# Lab notebook: a nanobody against ribosomal protein bS6

## The starting design

The target was small ribosomal subunit protein bS6 from Bacillota, a component of the bacterial ribosome. The binder was a nanobody, a single antibody domain that reaches its target mainly through three loops, CDR1, CDR2 and CDR3. Structures and binding outcomes alike were computed, not measured in any experiment. Both chains are numbered sequentially from their first residue.

Target sequence: MKKYEVLYILANNLDEAAKEAQIAKYEAIVTNAGGEVTTTKWGVKKLAYPINFKSEGYYVLTEFTANADLPLEIERQMRIAKDEVLRFMIVAKD

Starting design: QVQLQESGGGLVQPGGSLRLSCAASGSISNIFLMGWYRQAPGKQRELVAAIFIEGVTLYADSVKGRFTISRDNAKNTVYLQMNSLKPEDTAVYYCTAYNEREYRLYWGQGTQVTVSS

A model of the two together, with the target as the first chain:
Amino acid sequence: MKKYEVLYILANNLDEAAKEAQIAKYEAIVTNAGGEVTTTKWGVKKLAYPINFKSEGYYVLTEFTANADLPLEIERQMRIAKDEVLRFMIVAKD
Amino acid sequence: QVQLQESGGGLVQPGGSLRLSCAASGSISNIFLMGWYRQAPGKQRELVAAIFIEGVTLYADSVKGRFTISRDNAKNTVYLQMNSLKPEDTAVYYCTAYNEREYRLYWGQGTQVTVSS
């Protein structure tokens, strides 16, 4: 398995339970595939410019181990979750 | 394609300062984030600082309060002001730019920062 990270921004109009559910969803994709995961919650940041008419975002960094096809599945899930995930970036660490 | 031109690395004594610069050119209209990663010998590359197009900044805990990322939108250039440098800051520093339409992170060639007496 190789090491990756995903930096992503959750819509701040999600309540705390919905934010936690999104984080848990992406962690579970990793753990169900047998990978390890560590999440750092940077929390609410005020945007200088709105994204999709939102002025705040909730910033999350998840570091994980996976085979090379799993980052593609995470990307796919984040792309279809447009109301919840405003932006994301996946980086290979190795 | 995005081209990143880094400058400002070098040798500095502990407690010193350096300012890194990175100019972005090419197909830059979809660049959502610019930032800096660093890689010390034998270690993984790590995020140092990022600045998003909307102005939000993020920092690794190891550099908070010492490093400041900033952006000149007119020049498509980001800067990393590195103060109170420590030997553990020694690494190759890579400028990055993320194109959100391509889902692609572009990397500069890297600039060496060495902190030693």
């Amino acid at each position: 398995m190789k090491k990756y990270e995903v930096l992503y921004i959750l819509a701040n109009n999600l309540d705390e339970a919905a934010k936690e559910a999104q984080i848990a969803k992406y962690e579970a994709i990793v753990t169900n595939a047998g990978g390890e995961v560590t999440t750092t919650k940077w929390g609410v940041k005020k945007l200088a410019y709105p994204i999709n008419f939102k002025s705040e975002g909730y910033y999350v960094l998840t570091e994980f181990t996976a085979n090379a096809d799993l980052p593609l599945e995470i990307e796919r899930q984040m792309r279809i979750a447009k109301d919840e995930v405003l932006r994301f970036m996946i980086v290979a660490k190795d | 394609q995005v081209q990143l031109q880094e400058s400002g690395g070098g040798l500095v004594q502990p407690g010193g300062s350096l300012r890194l610069s990175c100019a972005a050119s090419g197909s830059i209209s979809n660049i959502f984030l610019m930032g800096w990663y660093r890689q010390a010998p034998g270690k993984q590359r790590e995020l140092v600082a990022a600045i998003f197009i909307e102005g939000v900044t993020l920092y690794a805990d190891s550099v908070k309060g010492r490093f400041t990322i900033s952006r000149d939108n007119a020049k498509n250039t980001v800067y990393l002001q590195m103060n109170s440098l420590k030997p553990e800051d020694t690494a190759v520093y890579y400028c990055t730019a993320y194109n959100e339409r391509e889902y692609r992170l572009y990397w500069g060639q890297g600039t060496q920062v060495t902190v030693s007496s």

In the starting model, the nanobody lay across strands of the target, touching a loop on one side and a helix on the other. From CDR2, Phe52 sat against target Leu7, Ile9 and Tyr59, Val56 against target Lys45, Leu47 and Tyr59, and Leu58 against target Leu7, Trp42 and Tyr59. Glu54 rested on target Leu47.

In CDR1, Phe32 lay on target Arg87 and Leu33 on target Met89. In CDR3, Tyr98 touched Met89 and hydrogen-bonded to the backbone of Phe88, Glu100 formed a salt bridge with Arg87, and Tyr103 covered Arg79 and Phe88. Framework residues Tyr37, Gln44 and Trp107, with Leu105 of CDR3, completed the contact along target Lys3, Glu5 and Val91. This was the first working design.

## Design 1: p.Glu54Arg and p.Val56Asn

Both edits fell in CDR2. The design ranked much worse than the working design, which stayed as it was. Glu54 had touched target Leu47, and Val56 had filled a space between target Lys45, Leu47 and Tyr59. The new side chains could not be placed reliably. A likely reason is that polar Asn suited this largely greasy spot less well than Val, though the two edits were not separated.

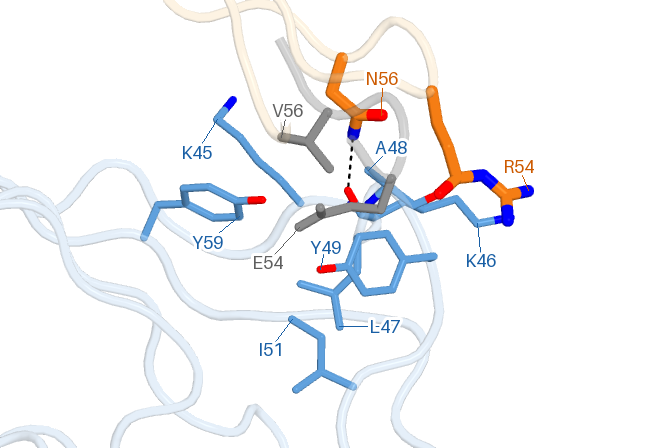
Close-up of p.Val56Asn and p.Glu54Arg near target Lys45, Leu47, Ala48 and Tyr59, with the old side chain gray, the new one orange and the target's residues blue. The close-ups each come from a single predicted structure, whose polar contacts are dashed; the text counts only contacts that most of the models share.

## Design 2: p.Phe32Gln and p.Gly55Ile

One edit was in CDR1 and the other in CDR2. Together they were predicted to impair binding severely, so the starting design was kept. Phe32 had lain flat-faced and aromatic against target Arg87; Gln is polar and has no ring. Gly55 had only grazed target Ala48, and Ile put a much bulkier side chain there. Loss of the aromatic ring may have contributed, but the model gave no dependable position for either replacement.

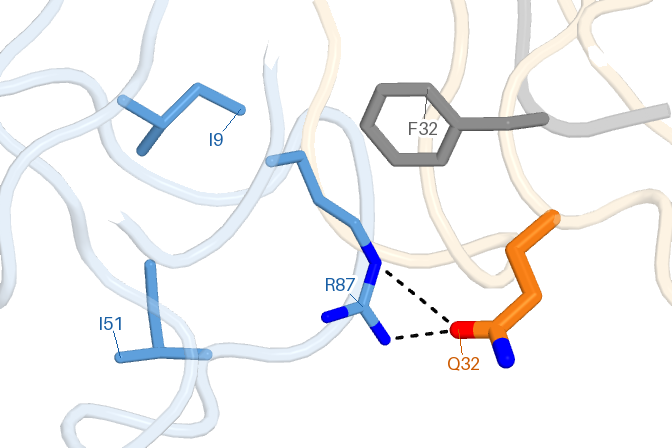
Close-up of p.Phe32Gln beside target Ile9, Ile51 and Arg87.

## Design 3: p.Phe32Trp, p.Ile53Arg and p.Tyr103Arg

These edits touched all three CDRs. Predicted affinity was essentially unchanged, and the edits were not carried forward. Trp32 kept the contact with target Arg87 and added Ile9 and Phe88. Arg53, replacing an Ile without a lasting target contact, came near Arg87, while Arg103 came near Arg79, in each case placing two positive charges close together. Phe52 also lost its contact with target Ile9, and Glu54 its contact with Leu47. The broader aromatic contact may have been offset by these costs.

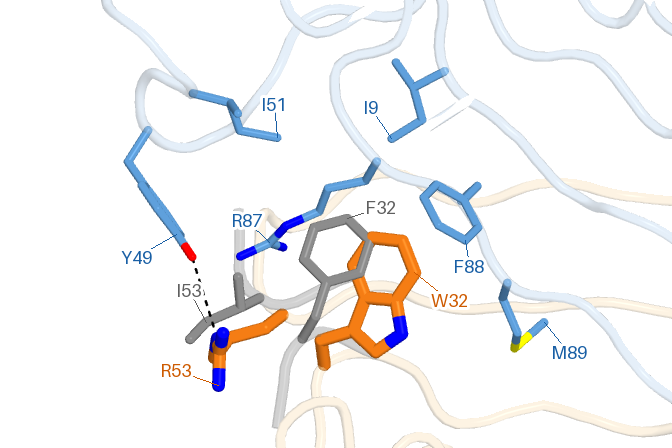
Close-up of p.Phe32Trp and p.Ile53Arg around target Ile9, Tyr49, Arg87 and Phe88.

## Design 4: p.Phe52Ser, p.Leu58Lys and p.Tyr103Ser

Two edits were in CDR2 and one in CDR3. This design was expected to reduce affinity greatly and was set aside. Phe52 and Leu58 had together covered target Leu7, Trp42 and Tyr59, and Tyr103 had covered Arg79 and Phe88. The two Ser edits removed most of the side-chain bulk, and Lys58 brought a positive charge toward target Lys45. Lost bulk is a plausible cause, but no edit was tested alone and the new contacts could not be read.

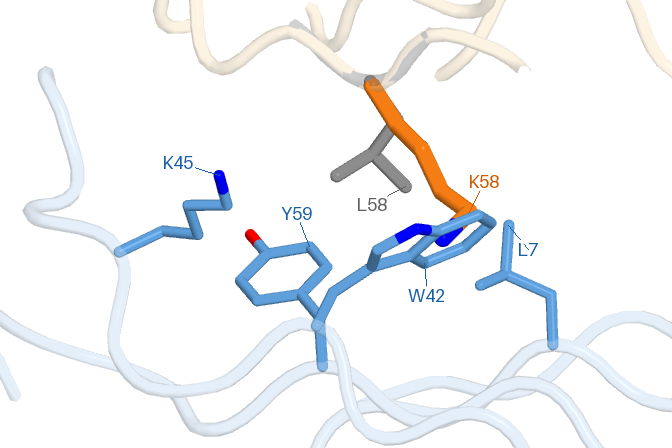
Close-up of p.Leu58Lys, laid onto the earlier design's pose, near target Trp42, Lys45 and Tyr59.

## Design 5: p.Val56Gln and p.Tyr103Trp

One edit was in CDR2, the other in CDR3. The pair ranked worse than the starting design, which remained the working design. Gln56 replaced a compact greasy side chain among target Lys45, Leu47 and Tyr59 with a longer, polar one. Trp103 kept an aromatic ring near Arg79 and Phe88 but made it larger. Neither was placed with confidence, so the contacts do not show which edit mattered more.

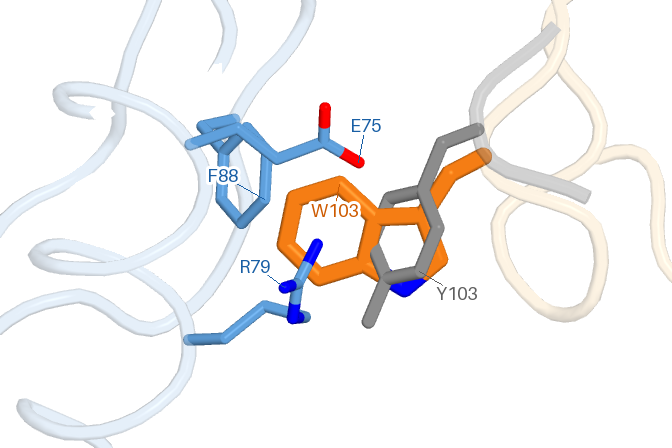
Close-up of p.Tyr103Trp, laid onto the earlier design's pose, near target Glu75, Arg79 and Phe88.

## Design 6: p.Phe32Val and p.Glu54Asp

The edits were in CDR1 and CDR2. Predicted affinity decreased sharply, and neither was kept. Val32 was smaller than Phe and lacked the ring that had covered target Arg87. Asp54 preserved the negative charge of Glu but on a shorter side chain, next to target Leu47. Reduced reach at both positions may explain the drop, although the modelled placement was too uncertain to confirm it.

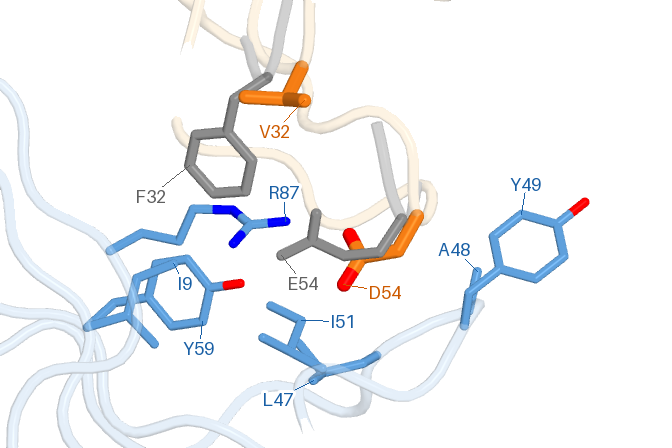
Close-up of p.Glu54Asp and p.Phe32Val, laid onto the earlier design's pose, near target Leu47, Tyr49 and Arg87.

## Design 7: p.Phe32Trp, p.Tyr98Trp and p.Tyr103Arg

One edit was in CDR1 and two were in CDR3. This design ranked better than the starting design and became the working design, with all three edits carried forward. Trp32 covered target Ile9 and Arg87. Trp98 kept the contact with Met89 but gave up Tyr98's hydrogen bond to the backbone of Phe88. Arg103 hydrogen-bonded to that same backbone, stayed against Phe88 and formed a salt bridge with Glu75, despite lying near positively charged Arg79.

The salt bridge from Glu100 to Arg87 was absent from this model. The new pairing with Glu75 probably helped, but the credit belongs to the set.

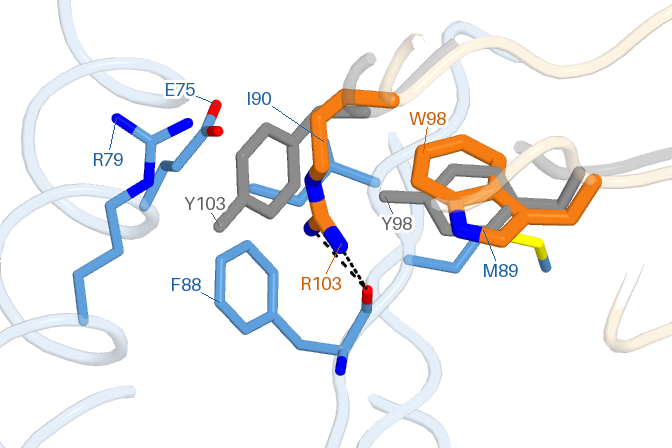
Close-up of p.Tyr103Arg and p.Tyr98Trp near target Glu75, Arg79, Phe88 and Met89.

## Design 8: p.Ile31Phe and p.Ile53Arg

The edits were in CDR1 and CDR2. They were predicted to impair binding, so the working design did not change. Residue 31 had no lasting target contact as either Ile or Phe. Arg53 gained a hydrogen bond from its backbone to target Tyr49, but its side chain lay near Arg87, another positive charge. Glu54 gained contacts with target Ala48 and Tyr49, while Leu58 lost Lys45. These mixed changes do not clearly account for the result.

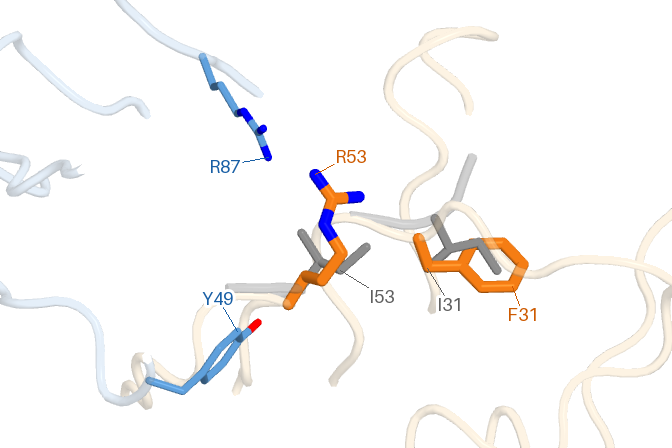
Close-up of p.Ile53Arg and p.Ile31Phe near target Tyr49 and Arg87.

## Design 9: p.Ile31Phe and p.Thr57Ile

Again one edit was in CDR1 and one in CDR2. The design ranked worse, and the working design was retained. Phe31 still found no lasting contact. Ile57 settled against target Ala48, where Thr57 had only brushed Lys45, and Leu33 and Val56 gained contacts with Met89 and Leu47. The contacts therefore looked slightly fuller while the prediction fell, and they do not explain why.

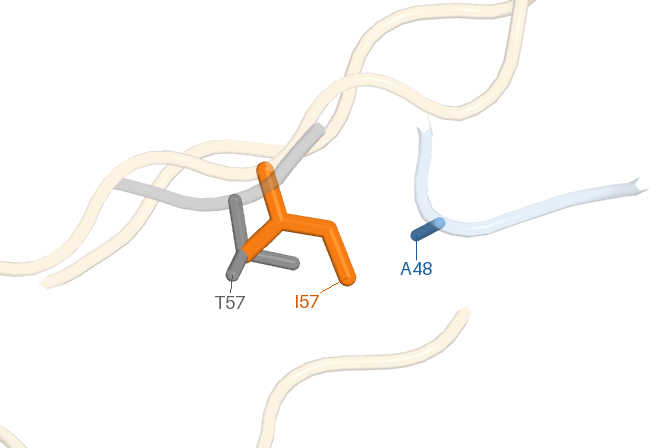
Close-up of p.Thr57Ile beside target Ala48.

## Design 10: p.Met34Leu and p.Thr57Ile

This design paired a CDR1 edit with one in CDR2. It was expected to enhance affinity, and both edits entered the working design. Residue 34 had no lasting target contact before or after, and Ile57 had none here either. The gains lay at neighbors: Leu33 reached target Met89, and Glu54 touched Leu47 and joined its backbone to that of Ala48. Leu58 gave up Leu7. Any benefit was probably indirect, and the edits were not separated.

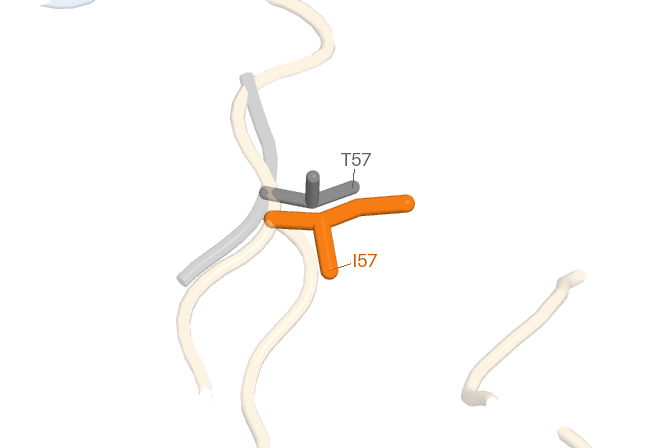
Close-up of p.Thr57Ile, with no target residue close enough to be drawn.

## Design 11: p.Ile53Arg and p.Arg104Tyr

One edit was in CDR2 and one in CDR3. Predicted affinity increased, and both were carried forward. Ile53 had only grazed target Tyr49, and Arg53 again stood near Arg87, which should not help by charge alone. Residue 104 had no lasting target contact as Arg or as Tyr. The listed contacts therefore leave the improvement unexplained.

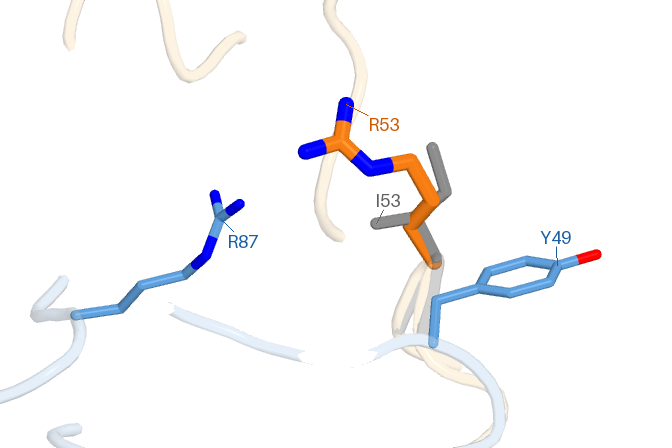
Close-up of p.Ile53Arg near target Tyr49 and Arg87.

## Design 12: p.Asn30Ser and p.Asn99Ser

These edits made the same exchange in CDR1 and CDR3. The design ranked worse, leaving the working design in place. Neither Asn had a lasting contact with the target, and neither Ser gained one. Nothing at the interface accounts for the decline; an effect on the loops themselves is possible but was not shown.

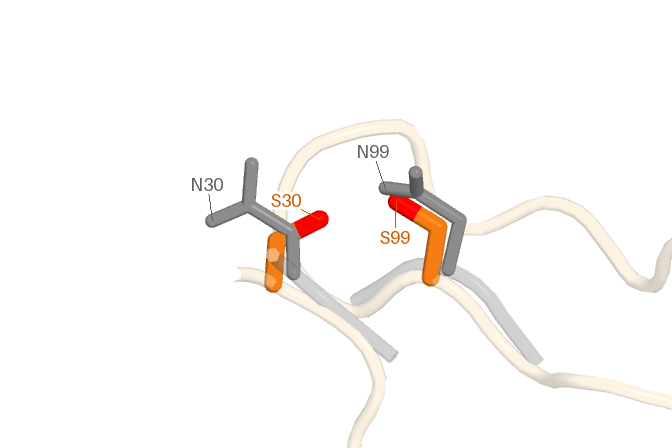
Close-up of p.Asn30Ser and p.Asn99Ser, with no target residue close enough to be drawn.

## Design 13: p.Phe52Ile and p.Tyr59Met

Both edits were in CDR2. They were predicted to impair binding badly, and neither was kept. Phe52 had covered target Leu7 and Tyr59, but Ile52 only skimmed Tyr59. Binder Tyr59 had made a backbone hydrogen bond to target Trp42, which was missing with Met59. Arg103, though unedited, also lost its contacts with Phe88. The smaller, non-aromatic Ile probably filled the space less well than Phe, but the share due to each edit is unknown.

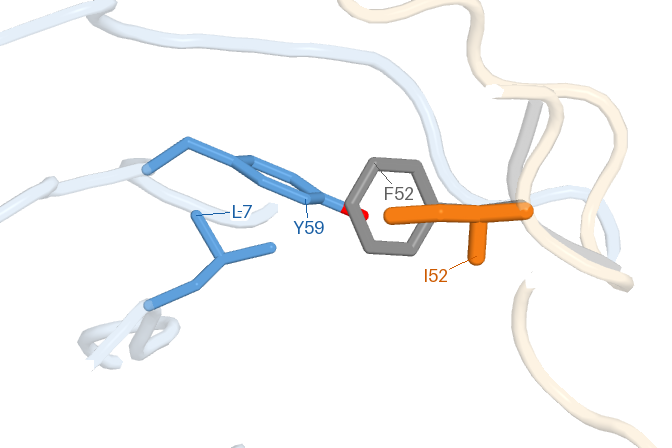
Close-up of p.Phe52Ile near target Leu7 and Tyr59.

## Design 14: p.Glu100Gln and p.Arg103Phe

Both edits were in CDR3, and both removed a charge. Predicted affinity decreased greatly, so the working design stood. In that design, Glu100 formed a salt bridge with target Arg87, which neutral Gln could not do. Arg103 had touched Phe88 and hydrogen-bonded to its backbone; the side chain of Phe cannot form that bond. Loss of these polar interactions is a reasonable explanation, though the new side chains lacked a reliable placement.

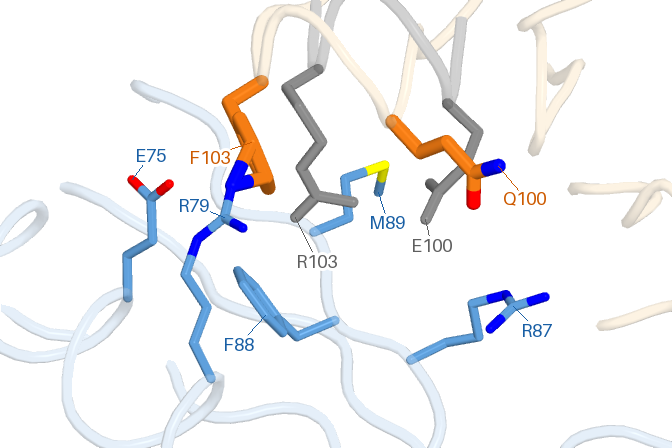
Close-up of p.Arg103Phe and p.Glu100Gln near target Glu75, Arg79, Arg87 and Phe88.

## Design 15: p.Val56His and p.Leu58Ser

This design changed two CDR2 residues that faced the target. It ranked far below the working design and was dropped. Val56 had rested on target Lys45 and Tyr59, and Leu58 on Trp42 and Tyr59. His56 was more polar, and Ser58 was too short to cover the same surface. Lost greasy contact is the likeliest reading, but neither new side chain was confidently placed.

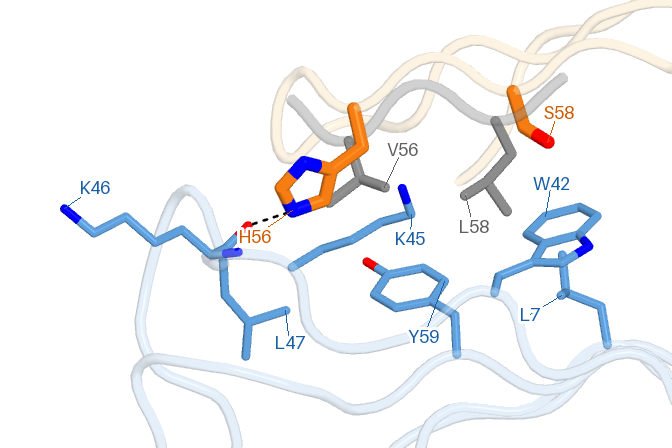
Close-up of p.Val56His and p.Leu58Ser near target Trp42, Lys45, Leu47 and Tyr59.

## Design 16: p.Arg53Ser and p.Leu58Gln

Both edits were in CDR2. The design was predicted to improve binding and became the working design. Ser53 removed the positive charge near target Arg87 and made hydrogen bonds to Tyr49 through both its backbone and its side chain. Gln58 stayed against Trp42 and added a hydrogen bond to Lys45. Trp32 also spread onto Leu7, Phe88 and Met89.

There were losses too: Glu54's salt bridge with Arg87 and binder Tyr59's backbone hydrogen bond to Trp42. The new polar contacts may have outweighed them, but the two edits were not tested apart.

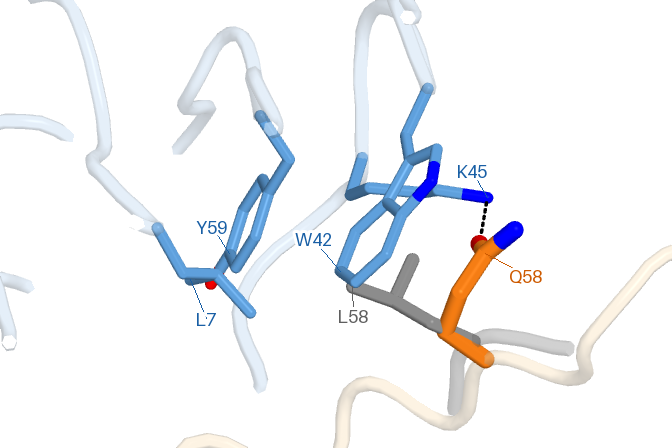
Close-up of p.Leu58Gln near target Leu7, Trp42, Lys45 and Tyr59.

## The final design

This last design was the overall best, and it ranked far better than the starting design by prediction. It carried p.Phe32Trp, p.Met34Leu, p.Ile53Ser, p.Thr57Ile, p.Leu58Gln, p.Tyr98Trp, p.Tyr103Arg and p.Arg104Tyr.

Final sequence: QVQLQESGGGLVQPGGSLRLSCAASGSISNIWLLGWYRQAPGKQRELVAAIFSEGVIQYADSVKGRFTISRDNAKNTVYLQMNSLKPEDTAVYYCTAWNERERYLYWGQGTQVTVSS

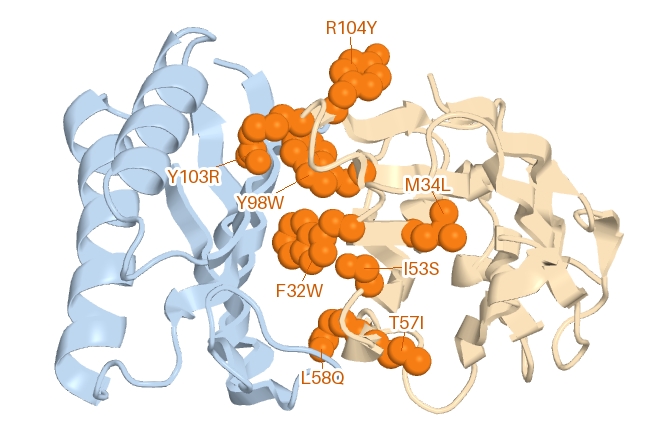
The whole final complex, with the target pale blue, the binder pale orange and the side chains that differ from the start shown as orange spheres.

## What this target wants from a binder

The predictions favor a broad aromatic side chain at binder position 32, over target Ile9, Arg87 and their neighbors. Trp appeared in the better designs, while Gln and Val appeared only in much weaker ones. Position 52 seems to need Phe against target Leu7 and Tyr59, since designs with Ser or Ile fell sharply. Position 56 favors compact, greasy Val; Asn, Gln and His all came with losses. Each of these edits had company, so the lessons are patterns rather than proofs.

Position 58 favors a side chain that can both cover target Trp42 and meet Lys45. Leu served, Gln was part of a better design, and designs with Lys or Ser ranked much worse. At position 54, Glu is the safest choice: it touches the target's loop around Leu47 to Ile51, and neither Arg nor the shorter Asp was tolerated in the pairs tried. Ser at position 53 suits Tyr49, while Arg there gave mixed results.

In CDR3, position 103 favors Arg, which can pair with Glu75 and hydrogen-bond to the backbone of Phe88. Ser, Trp and Phe there all accompanied losses. Trp98 against Met89 belongs to the favored set, and keeping Glu100 is prudent, though its salt bridge with Arg87 did not appear in every model.

The predictions advise against small or polar replacements in the greasy CDR2 contacts unless, like Gln58, they keep cover and gain a partner. They also advise caution with residues that do not touch the target: Phe31, Ser30 and Ser99 appeared only in weaker designs, while Leu34 and Tyr104 appeared in better ones, for reasons the contacts do not reveal.